# A minibinder for a Burkholderiales HTH crp-type domain-containing protein

Target sequence: MSVPHSVALPCKNHLLSLLSEKEMEHLASKLTSVRTTFKQVLFTRNSPIEYVYFPCTSVFSILSFMQNGTAVEVGTVGNEGFAGIDVLIGAESATDTTICQVEGDSLRMRTSDFREAVATDTPLRRVAQRYLQAYVSQMSQSVACNRLHTIEERFARWVLMTHDRVTGDEFHLTQEFLADMLGVHRPSVSLVASAFQQAGLIKYTRGNLAILNRVGLEAASCECYKNVKGQFERLLGLARS

Starting binder: EDEEEEELREMFREFMELVRRFYAMRSNSSDGRDHDGRHGRDDEEMDELAIEILELARRLVRRFAQ

Computed backbone of the complex, before any changes:
Amino acid sequence: MSVPHSVALPCKNHLLSLLSEKEMEHLASKLTSVRTTFKQVLFTRNSPIEYVYFPCTSVFSILSFMQNGTAVEVGTVGNEGFAGIDVLIGAESATDTTICQVEGDSLRMRTSDFREAVATDTPLRRVAQRYLQAYVSQMSQSVACNRLHTIEERFARWVLMTHDRVTGDEFHLTQEFLADMLGVHRPSVSLVASAFQQAGLIKYTRGNLAILNRVGLEAASCECYKNVKGQFERLLGLARS
Amino acid sequence: EDEEEEELREMFREFMELVRRFYAMRSNSSDGRDHDGRHGRDDEEMDELAIEILELARRLVRRFAQ
Repeated sequence: MSVPHSVALPCKNHLLSLLSEKEMEHLASKLTSVRTTFKQVLFTRNSPIEYVYFPCTSVFSILSFMQNGTAVEVGTVGNEGFAGIDVLIGAESATDTTICQVEGDSLRMRTSDFREAVATDTPLRRVAQRYLQAYVSQMSQSVACNRLHTIEERFARWVLMTHDRVTGDEFHLTQEFLADMLGVHRPSVSLVASAFQQAGLIKYTRGNLAILNRVGLEAASCECYKNVKGQFERLLGLARS
Repeated sequence: EDEEEEELREMFREFMELVRRFYAMRSNSSDGRDHDGRHGRDDEEMDELAIEILELARRLVRRFAQ
């Protein structure tokens, strides 16, 4: 006798873990484990969404394209949520392009299966709607943070938010991407990283960031980090000290 | 209802568009105030957009609770 893979999912997504075993029995056959690799395109803006993705150890970036063809990140998705909010609210195509920023394991579900699973007031629909509330709040808080807080505070917040979403204390991150995330030139990223490294908070070499002192990073961050973290904890029960 | 879902979808699309506009304006700005961003109030357009995004976010969250 074997235990169905779907009851004991091959990787852990926090949003799905909020569902009971009974609800998961209904969903498990519709979830497939996949590896999502760095820069892999999950959704293309204005194109049909074929799968909804639930990151486990991966982190996705939501990108918006400028008229000149450059991209800016407008949000991130980790194991606290899922990529495919457009489907939850009844859209057929992606509002923005989504790529994999931190390579790792993910689960995915065909859009038609997800749409069916959330068509009525199901437990999946309820947890997905709580994530949507937290997601909207996170994005609006990030906008406010960009107007109110220093690059050092925003750097710390971004690193902490990413740390909350990955396994372990290290992740790959290019300086160019981080500069885009913070809305600064690459030399400014280097200066902040150097200062944080000299303070013993991080080690950052050749696109690999390691967190050495999380408490110190929390002290360096703006209030926005704790506010967003508190909302996710309240709505979804997700916590990372 | 289908009409409520369509309104919610349009509100979310508008929210994402405003967020996209905000980051596009930030990207095109090379004024250097990111280092001292607490004093960047001379770009009134970006401040007004940020307020609009926050207000729309509150409306969206309330609609999800219904």

All structures and all gains or losses in binding described here were computed, and none was checked by experiment.

## The first helix

The first variant carried the swap E17D, at a binder glutamate that only grazed the target's R45. Predicted affinity was essentially unchanged. The shorter aspartate made no lasting contact, suggesting that this position contributed little. The starting binder remained the parent sequence, the best design so far and the basis for each comparison.

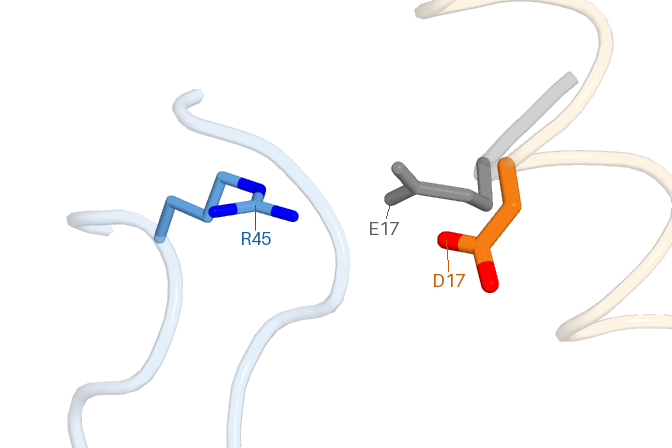
E17D beside target R45, with the old side chain in gray, the new one in orange and target residues in blue. The close-ups each come from a single predicted structure, whose polar contacts are dashed; only those that persist from model to model count as bonds in the text.

R13Y replaced an arginine that lightly brushed the target's T95. The swap was predicted to strengthen binding and entered the parent sequence. Y13 lay against target I89 and T95, whose nonpolar surfaces probably suited a flat ring better than a flexible, charged chain.

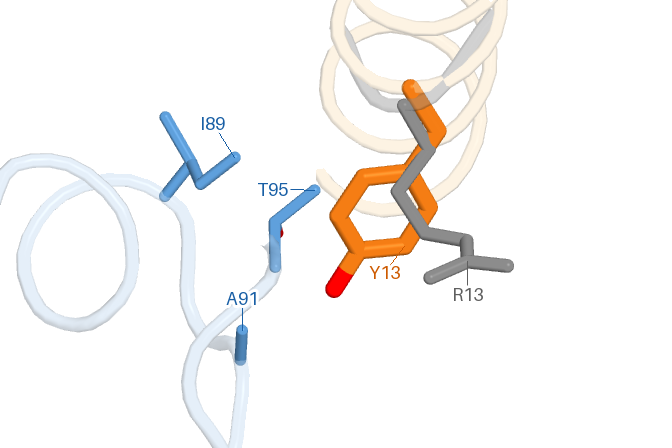
R13Y with target I89, A91 and T95.

F15L and Y23E together removed two rings: F15 had rested on the target's V136, M139 and S140, and Y23 on its V72, V74 and V143. Predicted affinity fell sharply, and the pair was dropped. No reliable bound arrangement emerged. Lost ring contacts and a charge placed among valines were both plausible causes, but their effects could not be separated.

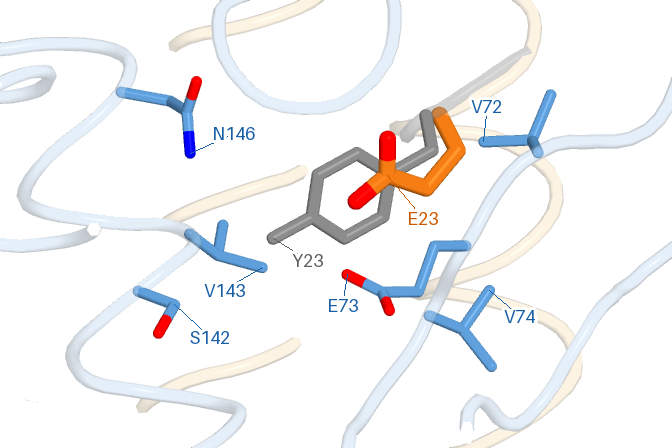
Y23E, with the variant overlaid on the earlier design's pose, near target V72, V74 and V143.

D31F altered a residue whose backbone hydrogen-bonded to the target's H185. Predicted affinity held level, and the parent sequence stayed. F31 leaned on H185 instead, apparently trading one modest contact for another.

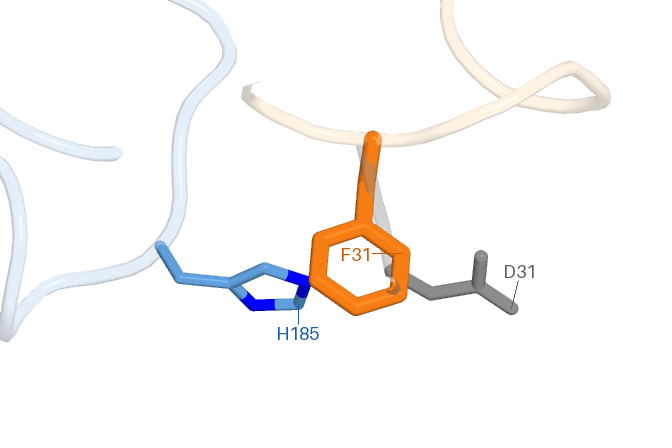
D31F beside target H185.

## The second helix and the loop region

In the binder's second helix, L60I changed a leucine that touched the target's V136. Predicted affinity rose, and the swap was kept. I60 still touched V136, while the binder's F64 gained contact with target Q129. Isoleucine branches closer to the backbone and may have adjusted how this end of the helix sat.

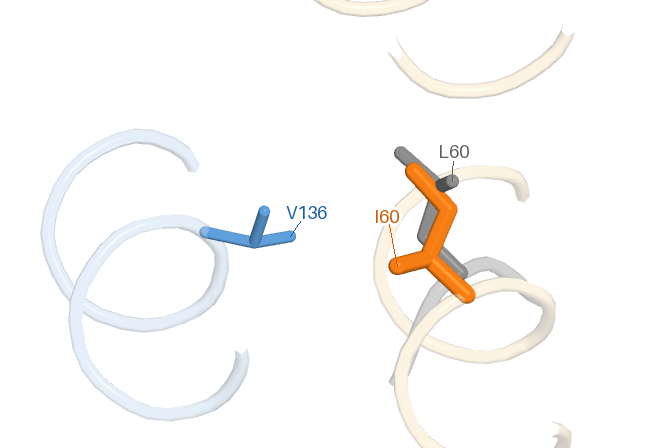
L60I against target V136.

S30R lengthened a first-helix residue that had no stable contact with the target. It made no appreciable difference to predicted affinity and was not retained. R30 reached target G183 and V184 and hydrogen-bonded to the V184 backbone. The cost of immobilizing a long side chain may have offset these contacts.

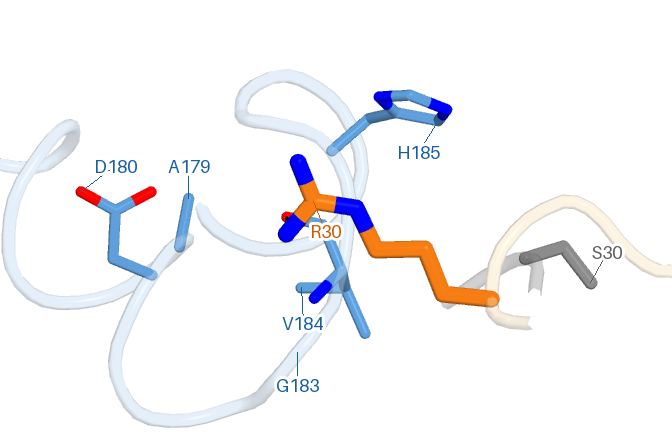
S30R near target G183, V184 and H185.

F22Y added a hydroxyl to a ring lying on the target's V143, N146 and R147, while L54Y enlarged a leucine touching its S140 and A144. Predicted affinity was about the same, so neither was adopted. Y22 kept the same partners, Y54 only skimmed S140, and the binder's R26 lost its hydrogen bond to target N146. The extra bulk apparently found nothing useful to fill.

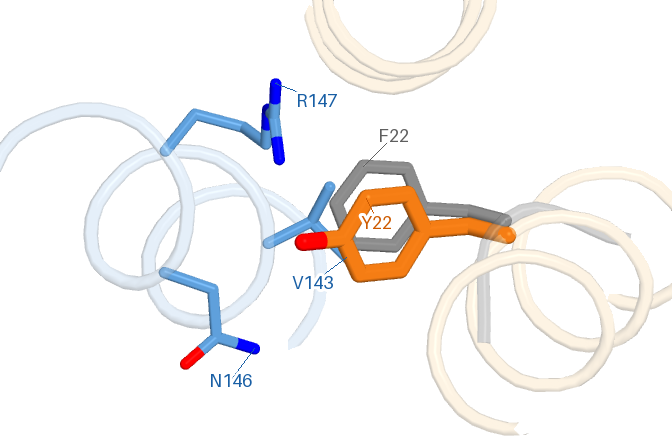
F22Y with target V143, N146 and R147.

R33K changed a binder loop residue with no persistent target contact. Binding was predicted to stay much as it was, leaving the parent sequence in place. K33 also stayed clear of the target, as might be expected when one positive side chain replaces another outside the interface.

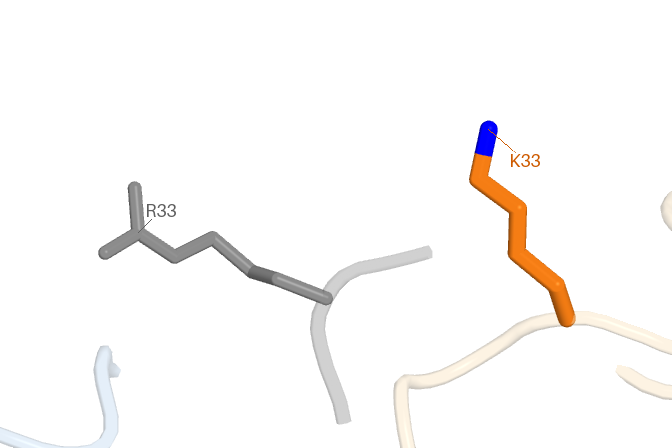
R33K, with the old binder overlaid on the new pose and no target residue near enough to draw.

## The second helix opposite target Q129 to R147

The next variant combined L54P, at the leucine on target S140 and A144, with F64Y, at a ring on target Q129, L132 and Q133. Predicted affinity hardly moved, and the pair was set aside. P54 retained only S140, while Y64 kept all three partners. In the first helix, V19 gained target V143, but F12, A24 and R26 lost target L132, M66 and G183, respectively. Proline usually disrupts helices, and the contacts did not explain its tolerance here.

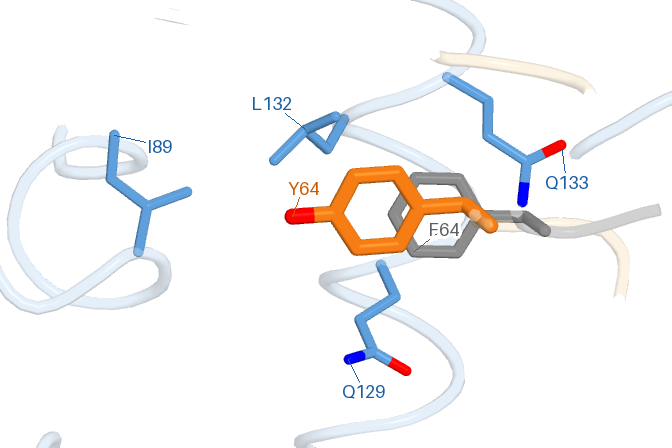
F64Y with target Q129, L132 and Q133.

D47S removed an aspartate that formed a salt bridge with the target's R147, and L54F again replaced the leucine on S140 and A144. Together they left predicted affinity similar and were not carried forward. S47 hydrogen-bonded to R147, perhaps partly replacing the salt bridge, and F54 made only glancing contact with S140. Position 54 seemed undemanding, although it was never changed alone.

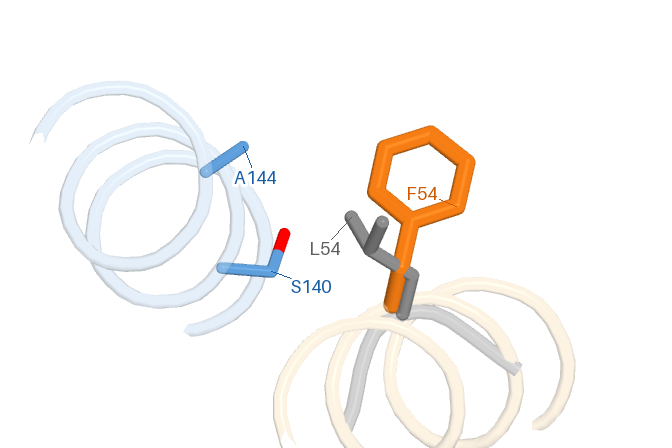
L54F near target S140 and A144.

A57K extended an alanine that scarcely reached the target's V136 and S140, while F64L shrank the ring on its Q129, L132 and Q133. Predicted affinity was higher, and both swaps joined the parent sequence. K57 lay across target V136, S137 and S140, and L64 preserved the ring's partners. Meanwhile, the binder's F15 and L54 lost target S140, and I60 lost V136. Lysine's long hydrocarbon stem may have covered this patch better, but neither swap could be credited alone.

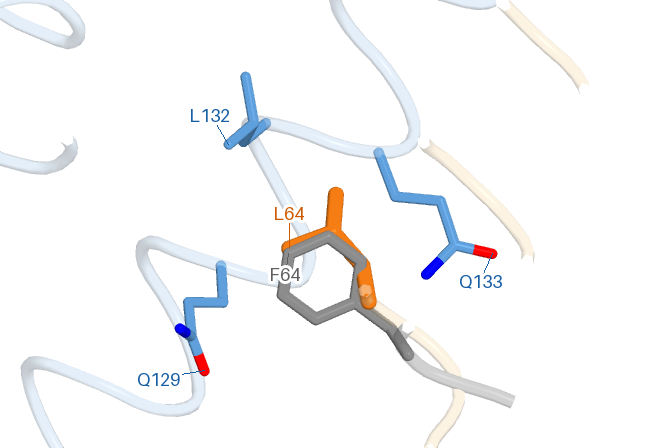
F64L with target Q129, L132 and Q133.

## Contacts along both helices

F15H placed a smaller, polar ring where phenylalanine touched the target's V136 and M139. This swap was predicted to weaken binding and was discarded. H15 kept V136 and hydrogen-bonded to target S140 but lost M139. The binder's S27 and L54 picked up target M66 and S140, respectively. These gains apparently could not replace a large hydrophobic ring, a reading also consistent with the earlier variant containing F15L.

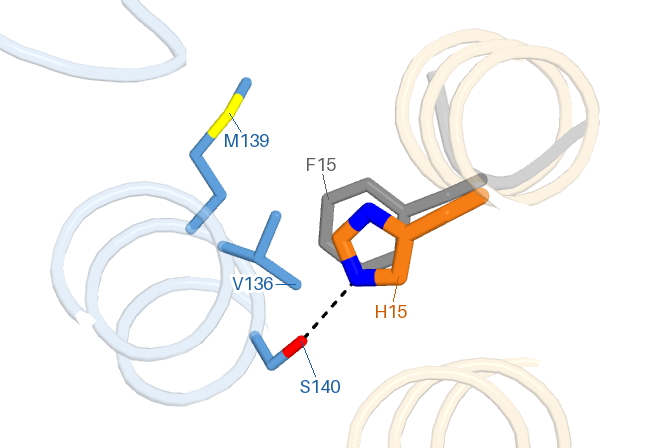
F15H with target V136, M139 and S140.

D47W and I53Y introduced bulky rings in place of the aspartate paired with target R147 and the isoleucine seated on target S140 and V143. Predicted affinity was far lower, and both were rejected. The complex could not be modelled with confidence. Since a variant with D47S had been tolerated, crowding at either position seemed likelier than charge loss alone.

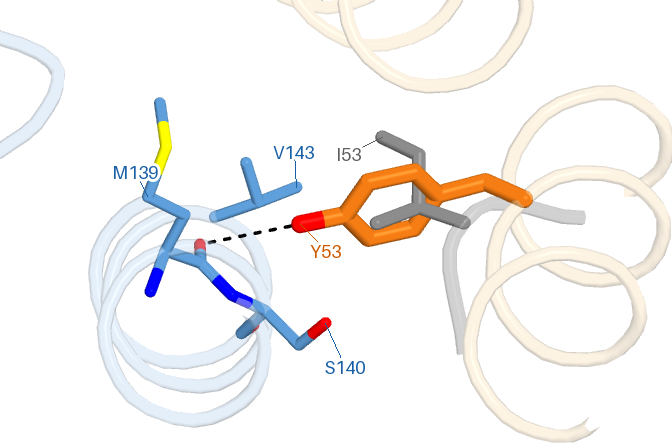
I53Y near target M139, S140 and V143.

S30R was then tried in the updated parent sequence, where S30 still lacked a lasting contact. Again predicted affinity showed no clear change, and serine stayed. R30 made the same contacts with target G183 and V184, and the binder's Y23 gained a hydrogen bond to target N146. Additional contacts at this edge seemed to count for little.

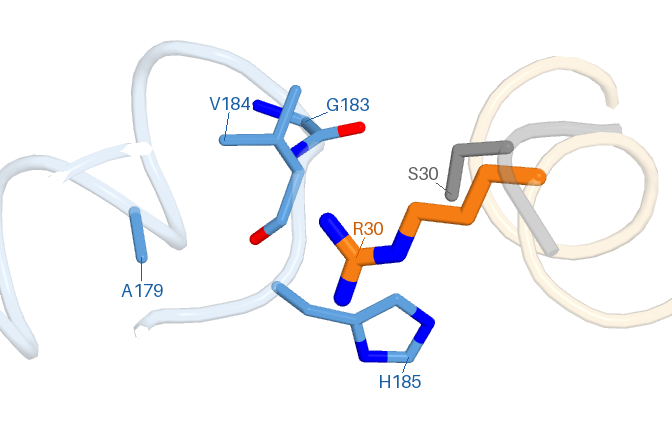
S30R near target G183, V184 and H185.

F12Y added a hydroxyl to a ring nestled among the target's I85, I89, L132, Y135 and V136. The variant matched the parent sequence in predicted affinity and did not replace it. Y12 kept all those neighbors, suggesting that the ring was what mattered. Elsewhere, the binder's M16 gained target T95 as Y13 lost it, Y23 hydrogen-bonded to N146, and S27 touched M66.

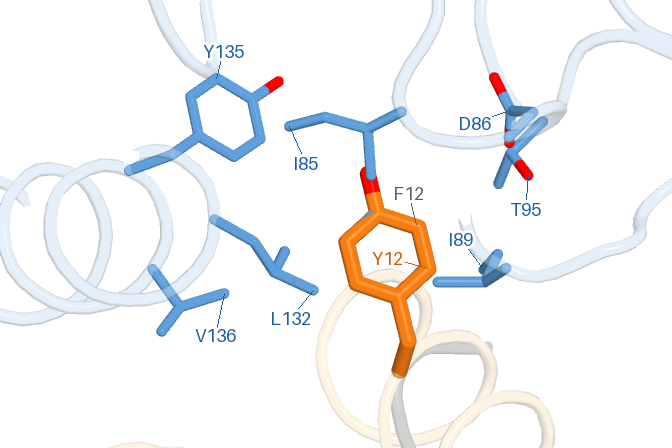
F12Y among target I85, I89, L132, Y135 and V136.

## The whole interface

The best design carried R13Y, A57K, L60I and F64L. Its predicted affinity was far higher than the starting binder's, and its interface was modelled with confidence.

Final binder: EDEEEEELREMFYEFMELVRRFYAMRSNSSDGRDHDGRHGRDDEEMDELAIEILELKRRIVRRLAQ

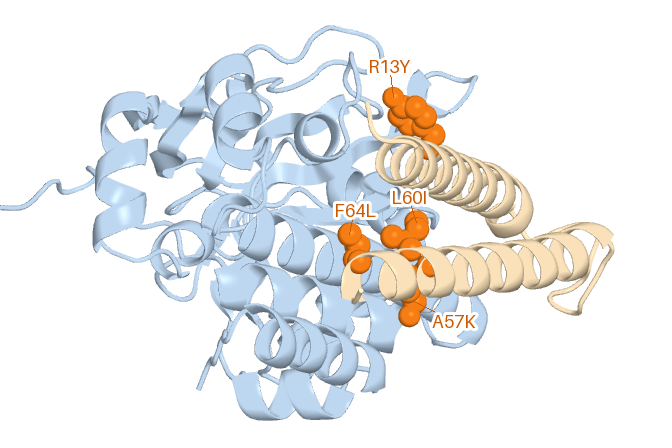
The final complex, with the target in pale blue, the binder in pale orange and side chains that differ from the start as orange spheres.

The predictions favored a row of rings along the binder's first helix: phenylalanine or tyrosine at 12 in the hydrophobic pocket around target I85 and L132, tyrosine at 13 near T95, and phenylalanine at 15 on V136 and M139. Rings at 22, beside target V143 and R147, and 23, on V72 and V74, completed the row, though neither was tested alone.

On the second helix, they favored isoleucine at 60 and the pairing of K57 with L64, along with keeping I53 against target V143 and a small polar partner for target R147 at 47.

The changes to avoid, by these predictions, were histidine at 15, leucine at 15 combined with glutamate at 23, and bulky rings at 47 and 53 together. The swaps tried at binder positions 17, 30, 31, 33 and 54 offered no predicted gain, even where they added contacts.